Fitting a helical minibinder to an HNH motif protein

How can a small protein cover a greasy patch while also satisfying the polar and charged groups around it? That is the problem at this site on an HNH endonuclease signature motif containing protein from Eubacteriales. Its mostly helical surface mixes aliphatic and aromatic side chains, which benefit from burial, with lysines and arginines, which are costly to pull out of water.

Target sequence: MNGREKIHKYLQNFSYDTLQYIMKNPVQNQSLEYNDNRISLYVGQRGRCFITGEKLKISDMEVHHKTMRSEGGTDAYKNLVFVTGAVHKLIHAKEAEIIEKYLELLKQKSIDFVKLNNLRRLVGNCEISENK

Starting minibinder, 74 residues: SKRYRLHAAAPEIIDTLDDLMEAGYEFTPEEMKVMENAVDLSEEYYKLEEVTEEQIKQMQKALKDLEKVHKAHQ

Backbone model:
Amino acid sequence: MNGREKIHKYLQNFSYDTLQYIMKNPVQNQSLEYNDNRISLYVGQRGRCFITGEKLKISDMEVHHKTMRSEGGTDAYKNLVFVTGAVHKLIHAKEAEIIEKYLELLKQKSIDFVKLNNLRRLVGNCEISENK
Amino acid sequence: SKRYRLHAAAPEIIDTLDDLMEAGYEFTPEEMKVMENAVDLSEEYYKLEEVTEEQIKQMQKALKDLEKVHKAHQ
Repeated sequence: MNGREKIHKYLQNFSYDTLQYIMKNPVQNQSLEYNDNRISLYVGQRGRCFITGEKLKISDMEVHHKTMRSEGGTDAYKNLVFVTGAVHKLIHAKEAEIIEKYLELLKQKSIDFVKLNNLRRLVGNCEISENK
Repeated sequence: SKRYRLHAAAPEIIDTLDDLMEAGYEFTPEEMKVMENAVDLSEEYYKLEEVTEEQIKQMQKALKDLEKVHKAHQ
């Protein structure tokens, strides 16, 4: 693969419009560190959801704290992940009906249940079994 | 603090590479090495949960060198 192809392939991971939006539209009432790391998460996750790998879209992207701020979590990069809204709901869902709802919404996606259950455990939720 | 310094480089690297690639310039072998190094470091260092001061300096240098390539084509 020549150098031009390598650079092009790397850049294909990103939507320029989405990156510019994130850079120009910091989330209000969040720290500078949070908003700077939000940009880094987009780049580091190659523009994709941490749990499903689907492309993040302006209308469907949320930063999740692994350890909640109420439990002493910080805005450090290692404590943050970028996910879709549906995944974020599934991370926090406690009731079986809500869990079933979001598993159904995500049934056509490839869910990394090891990562999902790690995130659920960190916020005090039970693991979700991967059923076939 | 260390992650912040690395983080400040990455969107600028991506923006600069996008501009350079869009314009269709011809690059010297040395310029191509600079551009490829920026990609390589970005791919390597953003996987890490923690980075060293040396890694941060390498990323910052990669951005500086990339900006020189960009200016040469302005």

All structures and binding effects here are computed, not measured.

At the start, the binder's first helix lays His7, Ile14, Leu17 and Met21 along the target, from Ser40 across Phe14 to Ile7. Its second helix covers the target's Ile7 and Tyr10 and forms salt bridges with the target's Lys6 and Arg46. Each variant is built from the best design so far, called the reference, and judged against it.

P11E, in the first helix, ranks worse than the starting design. The proline rested on target Met23, whereas the glutamate meets target Phe14, Lys57 and Ile58 and hydrogen-bonds to the Ile58 backbone. Binder Arg3 and Tyr4 also leave target Tyr77 and Asp36. Such different neighbors suggest that the whole binder has shifted, at a cost the new hydrogen bond does not repay.

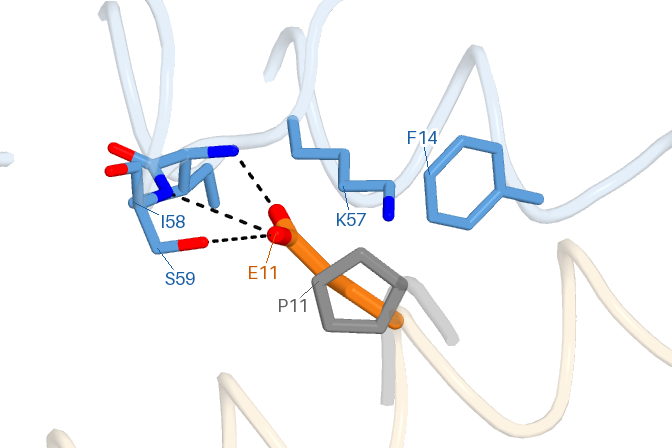
P11E with target Phe14, Lys57 and Ile58, the old binder overlaid on the new pose (old side chain gray, new orange, target blue). Each close-up shows one of several predicted models, with close polar atoms joined by dashes; some don't hold up in repeat predictions, and the text doesn't count them.

D18Y comes out ahead in the prediction and becomes the reference. The aspartate on the first helix only grazed target Leu11. Tyrosine lies against target Leu11, Phe14 and Tyr16 and hydrogen-bonds to the backbone of the first two. A ring tipped with a hydroxyl plausibly suits this mix of greasy side chains and available backbone, although binder Pro11 loses touch with target Met23.

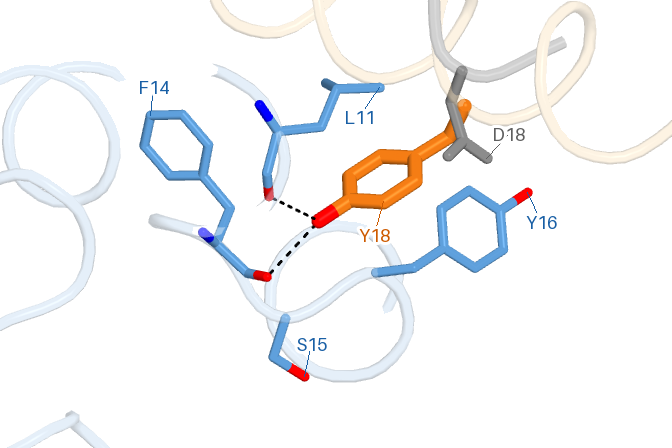
D18Y among target Leu11, Phe14, Ser15 and Tyr16.

For E12K with E49D, the predicted effect is negative. Binder Glu12 only brushed target Met23, and lysine finds no lasting partner. In the loop after the binder's second helix, Glu49 touched target Lys78, but aspartate does not. It keeps the charge with one methylene less, so reach may be the problem.

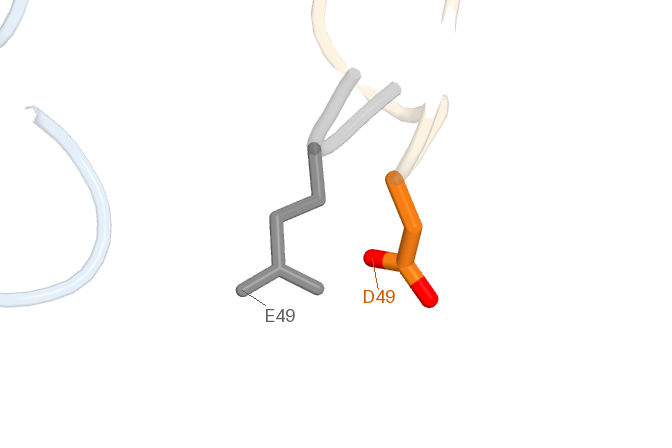
E49D, the old binder overlaid on the new pose, with no target residue near enough to draw.

Together, A10L, Y18R and Y46L rank far worse. Binder Arg18 touches target Tyr16 but gives up the tyrosine's other packing and backbone hydrogen bonds. Binder Leu10 finds no stable contact, while Leu46 adds target Val43 to the existing contact with Gly44. Binder Ile14 and Asp15 also release target Leu19 and Gln20. The losses around position 18 are a likely contributor, though no substitution is isolated.

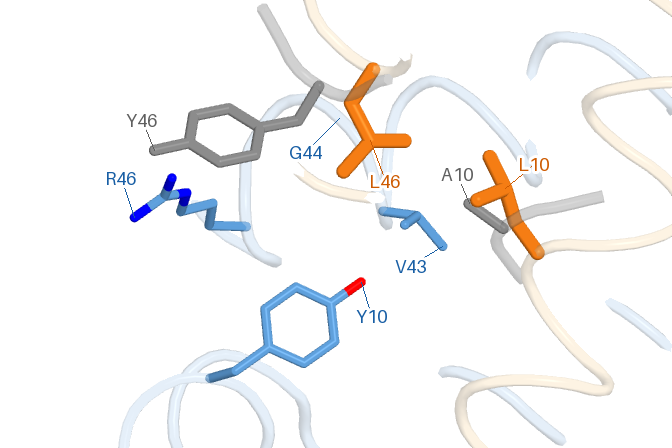
Y46L and A10L with target Tyr10, Val43, Gly44 and Arg46.

The variant carrying P11G and Y46R comes out behind. Binder Pro11 sat against target Ile39, whereas glycine hardly reaches target Leu19 and generally makes helices less stable. Binder Arg46 hydrogen-bonds to the backbone of target Gly44 but approaches the target's own Arg46. Either flexibility or charge repulsion could outweigh the contacts gained near the binder's N-terminus.

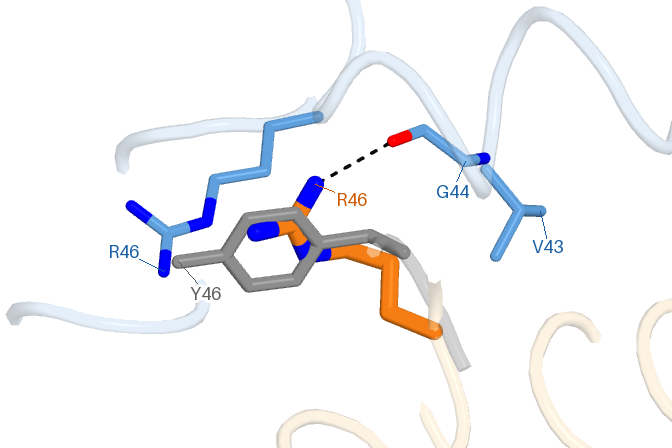
Y46R beside target Val43, Gly44 and Arg46.

Combining E36Y with Y46L has a strongly negative predicted effect. Both second-helix positions gain neighbors: Tyr36 touches target Lys6 as well as Gly3, and Leu46 touches target Val43 as well as Gly44. These contacts do not explain the drop. Y46L has now appeared in two large setbacks, which makes it suspect, but neither tests it alone.

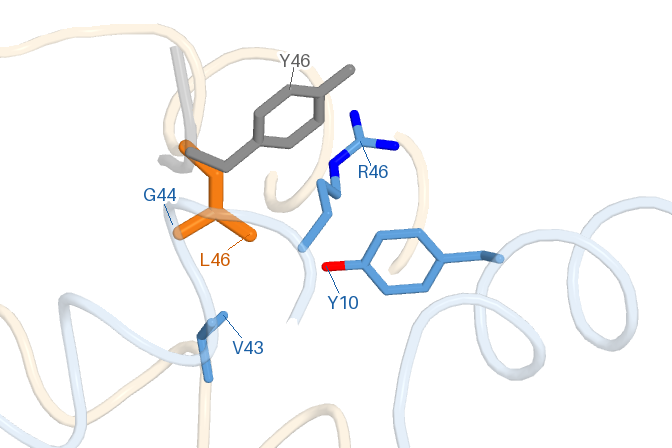
Y46L with target Tyr10, Val43, Gly44 and Arg46.

E12L and E50Y leave the design far behind the reference. The variant cannot be placed reliably on the target, so only the old contacts are informative. Binder Glu12 was peripheral, near target Met23, while loop residue Glu50 formed a salt bridge with target Lys78. Tyrosine cannot supply that charge, which may be part of the cost.

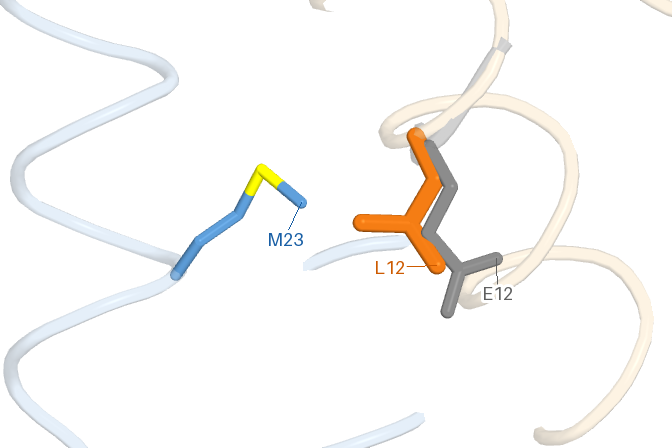
E12L near target Met23, the variant overlaid on the earlier design's pose.

With D19E, M32Q and E43L, the binder ranks worse. Its Asp19 hydrogen-bonded to target Tyr16, and the longer glutamate does not. Binder Gln32 gains a hydrogen bond to the backbone of target Gly3, and Leu43 stays on target Tyr10. Elsewhere, binder Tyr18 leaves target Phe14, and the backbone of binder Tyr25 loses its bond to target Arg4. The scattered losses seem to exceed the gain.

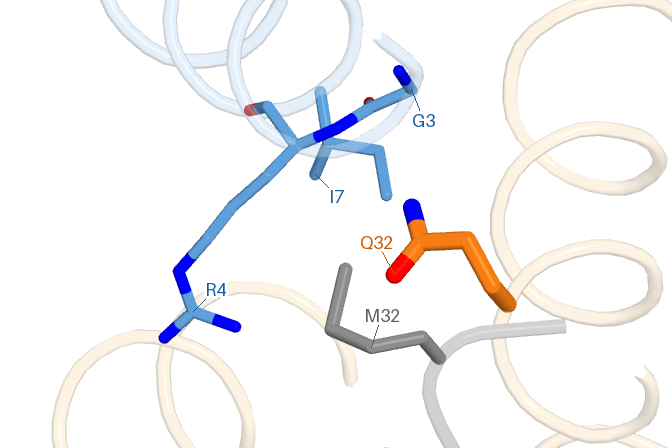
M32Q beside target Gly3, Arg4 and Ile7.

The predicted effect of P11F, D15A and M32H is negative. Binder position 11 moves from target Ile39 to Leu19 and Met23, and position 15 trades a hydrogen bond to target Gln20 for contact with Tyr16. Those look like reasonable nonpolar matches, but binder His32 loses the methionine's contact with target Gly3, and Ile14 leaves target Val43. Helpful and harmful changes may be mixed here.

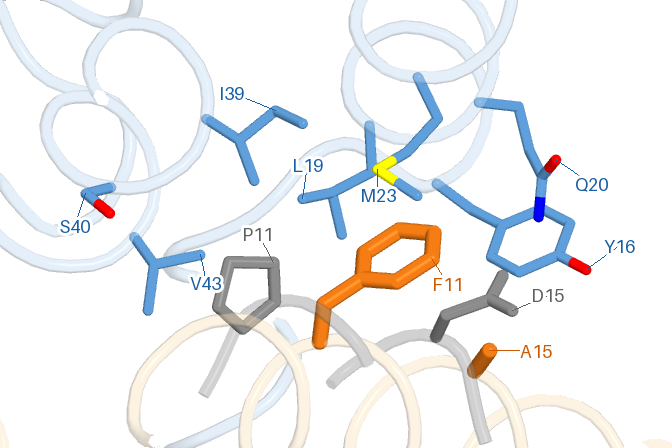
P11F and D15A with target Tyr16, Leu19, Gln20, Met23 and Ile39.

E49Q ranks about level with the reference and is not kept. The glutamate lay against target Lys78, while the neutral glutamine only skims target Lys66, Tyr77 and Lys78. Neither charge nor contact seems important here, which weakens the idea that lost reach explains the result of E12K with E49D.

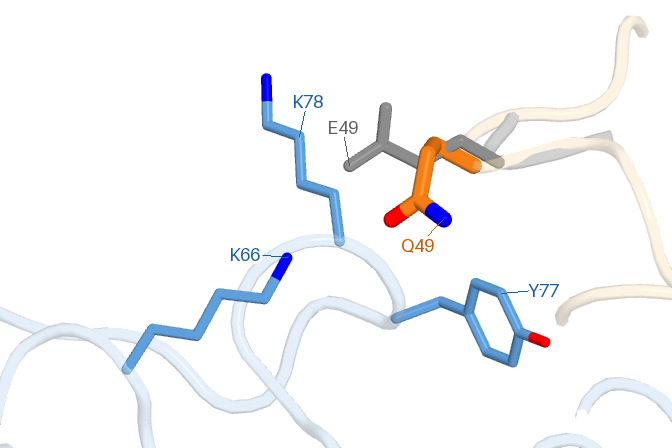
E49Q near target Lys66, Tyr77 and Lys78.

On its own, D40Y comes out behind in the prediction. The second-helix aspartate formed a salt bridge with target Lys6, and tyrosine finds no lasting contact in its place. Binder Tyr18 also slips off target Phe14. The same exchange helped at position 18, probably because the ring had a nonpolar surface to cover there; beside a lysine, the acid appears more useful.

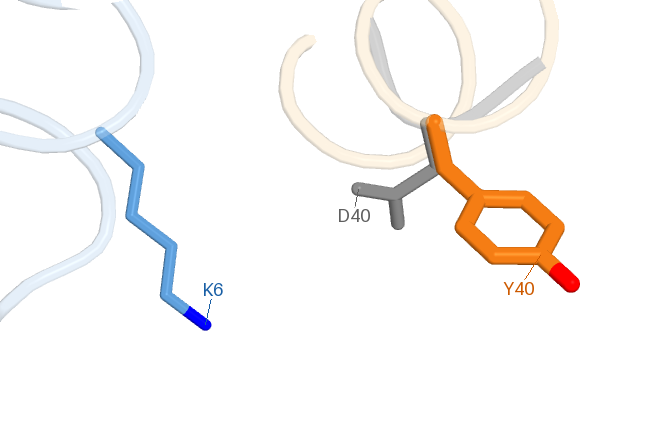
D40Y with target Lys6.

P11A with E44A ranks better, and both are carried forward. Binder Ala11 sits lightly among target Leu19, Met23, Ile39 and Val43, while position 44 has no stable target contact before or after. Binder Tyr4, His7 and Leu17 gain contacts with target Ile39, Val43 and Ile7, respectively, although Ile14 and Glu49 lose target Val43 and Lys78. Alanine favors helices and restores the backbone NH that proline lacks, so a better-seated helix is plausible, but the credit belongs to the pair.

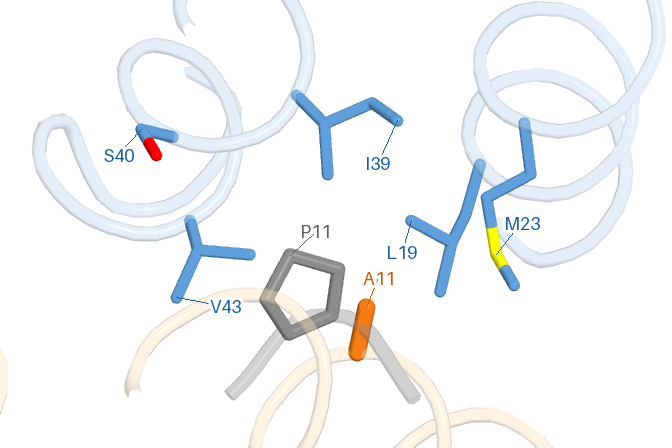
P11A among target Leu19, Met23, Ile39 and Val43.

H7L, I14V and K47N together rank worse. Binder His7 hydrogen-bonded to target Ser40; leucine touches target Ser40, Gly44 and Tyr77 but cannot make that bond. Binder Val14 retains target Tyr10, Phe14 and Leu19 with a smaller side chain, and Asn47 loses a faint contact with target Gly44. The missing bond and thinner packing may both count.

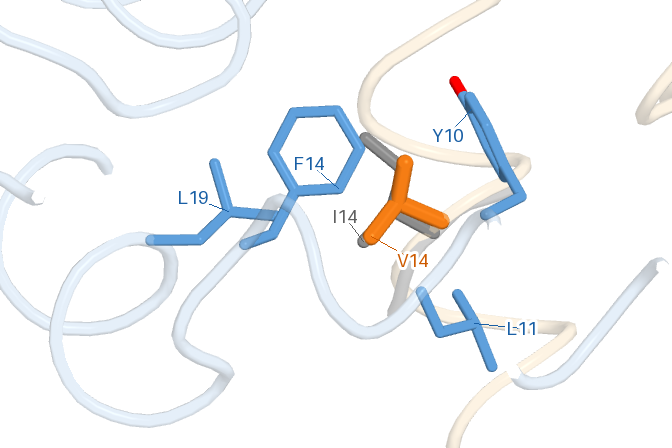
I14V with target Tyr10, Leu11, Phe14 and Leu19.

H7L and I14V without K47N fall far behind the reference. No dependable pose emerges to show what replaces the histidine's bond to target Ser40 or the isoleucine's packing. The pair is therefore enough to hurt the prediction. Why K47N softens the loss is not evident from the contacts.

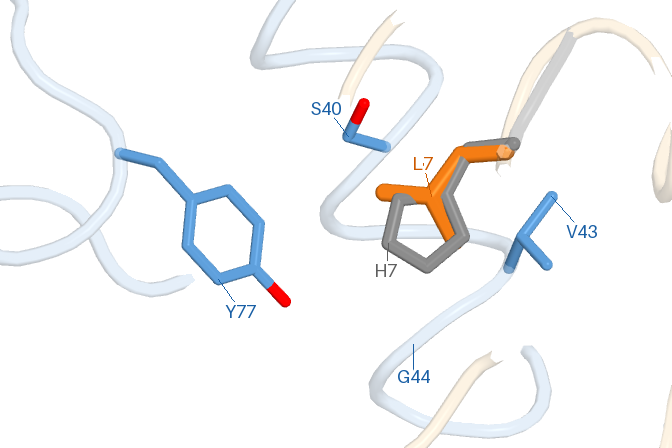
H7L with target Ser40, Val43 and Tyr77, the variant overlaid on the earlier design's pose.

For S1D, A8Y and A10M, the predicted effect is positive, giving a new reference. Binder Tyr8 reaches target Met23, which alanine did not, and Met10 firms up a marginal contact with target Val43. Position 1 stays out of the interface. Binder Ala11 also settles on target Met23, and His7 adds a hydrogen bond to the backbone of target Ser40. The larger side chains probably help by covering nonpolar surface around the histidine.

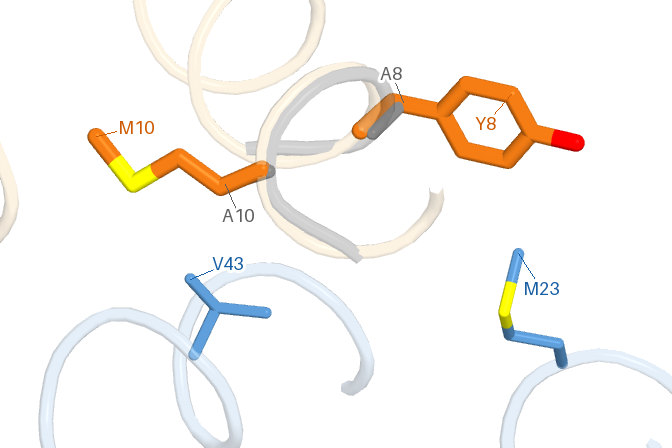
A10M and A8Y with target Met23 and Val43.

Made on this new reference, H7L and I14V again rank far worse. Binder His7 had bonded to both the side chain and backbone of target Ser40, while Ile14 lay against target Tyr10, Phe14 and Leu19. The variant's placement is uncertain, so the added packing nearby apparently cannot make up for the pair.

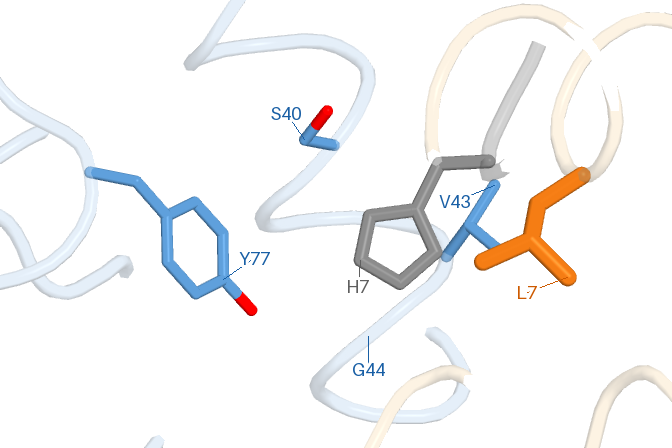
H7L near target Ser40, Val43, Gly44 and Tyr77, the variant superposed on the earlier design's pose.

M21D with Y46G comes out far behind. Binder Met21 spanned target Arg4, Ile7 and Leu11. Aspartate still touches Leu11 and gains a salt bridge to target Arg4 and a hydrogen bond to His8, but leaves Ile7. Binder Gly46 loses the tyrosine's packing and hydrogen bond with target Arg46, and binder His7, Leu17 and Glu36 lose contacts too. New polar bonds may not pay for putting a charge on a greasy surface and deleting a ring.

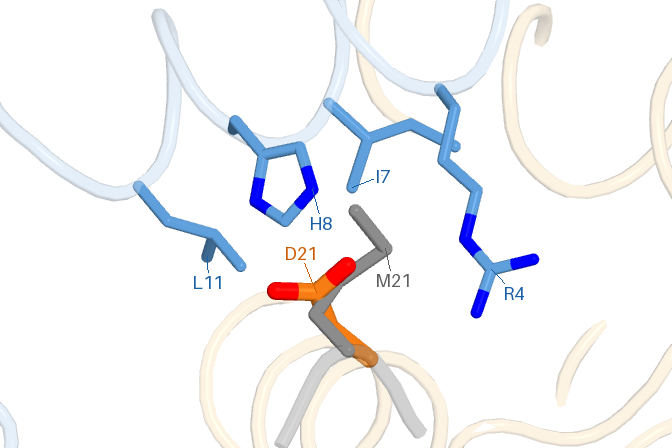
M21D among target Arg4, Ile7, His8 and Leu11.

The combination of H7L, I14V and H70L has a strongly negative predicted effect. Binder His70, in the third helix, had no stable target contact, and the variant yields no trustworthy pose. The simplest reading is that H70L does not offset the changes at positions 7 and 14.

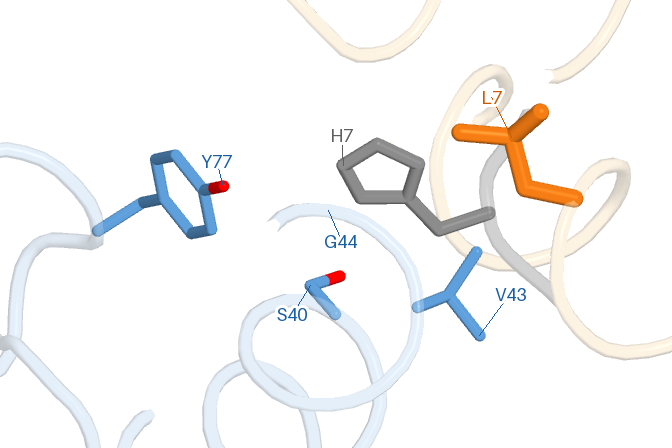
H7L beside target Ser40, Val43 and Tyr77, with the variant placed in the earlier design's pose.

D15L with Y18E ranks better and is kept. Binder Leu15 exchanges the aspartate's hydrogen bond to target Gln20 for packing against Tyr16 and Leu19. Binder Glu18 still touches target Leu11 and Tyr16 but loses the tyrosine's backbone bonds and its contacts with Phe14 and Ser15. Binder Ala11 and Asp19 gain target Leu19 and Tyr16, while Leu17 leaves target Ile7. Nonpolar coverage around position 15 may outweigh these losses, though neither substitution is tested alone. Tyr18, useful earlier, is replaceable in this setting.

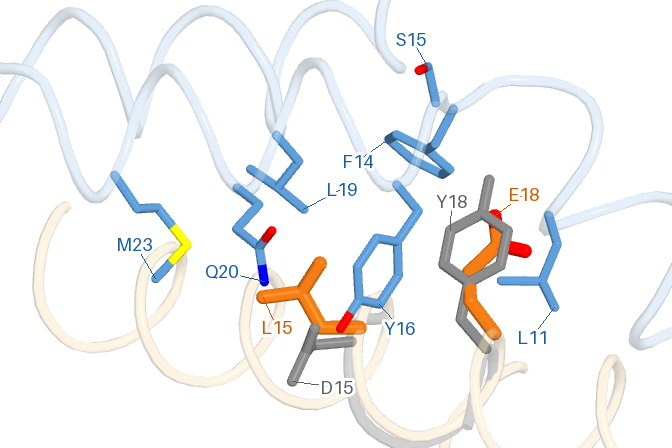
Y18E and D15L with target Leu11, Phe14, Tyr16, Leu19 and Gln20.

This variant is the best overall. It ranks far better than the start, has a confidently predicted interface, and carries S1D, A8Y, A10M, P11A, D15L, D18E and E44A.

Final sequence: DKRYRLHYAMAEIILTLEDLMEAGYEFTPEEMKVMENAVDLSEAYYKLEEVTEEQIKQMQKALKDLEKVHKAHQ

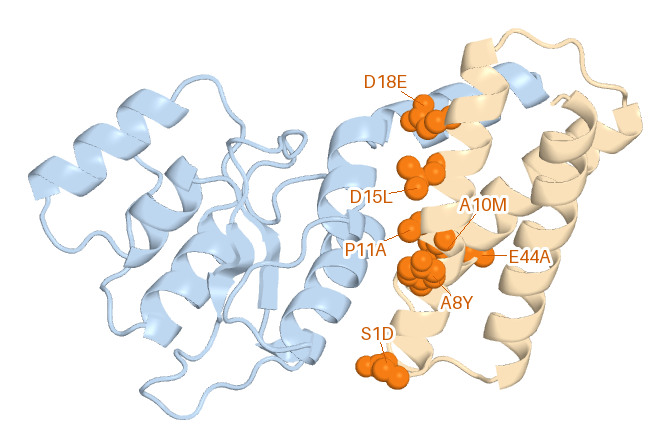
The final complex, target pale blue and binder pale orange, with side chains that differ from the start as orange spheres.

The predictions favor a largely nonpolar face on the binder's first helix: Tyr8 and a small Ala11 on target Met23, Met10 on target Val43, Ile14 and Leu15 around target Leu19, and Leu17 and Met21 on target Leu11. Within that face they favor His7, able to hydrogen-bond to target Ser40, although its contribution is never separated from that of Ile14. Binder position 18 seems to need enough reach to lie on target Leu11 and Tyr16, as tyrosine or, alongside Leu15, glutamate.

On the second helix, the favored design keeps Met32, Met35 and Val39 over target Gly3, Ile7 and Tyr10, the acids Glu36 and Asp40 at target Lys6, and Glu43 and Tyr46 at target Arg46. The predictions argue against glutamate at binder position 11, a ring in place of Asp40, and H7L with I14V. Less directly, since other substitutions came along, they disfavor a charge at position 21 and replacing Tyr46 or Glu50. What they reward is broader coverage of the greasy patch with the hydrogen bonds to target Ser40 and the salt bridges at its rim in place.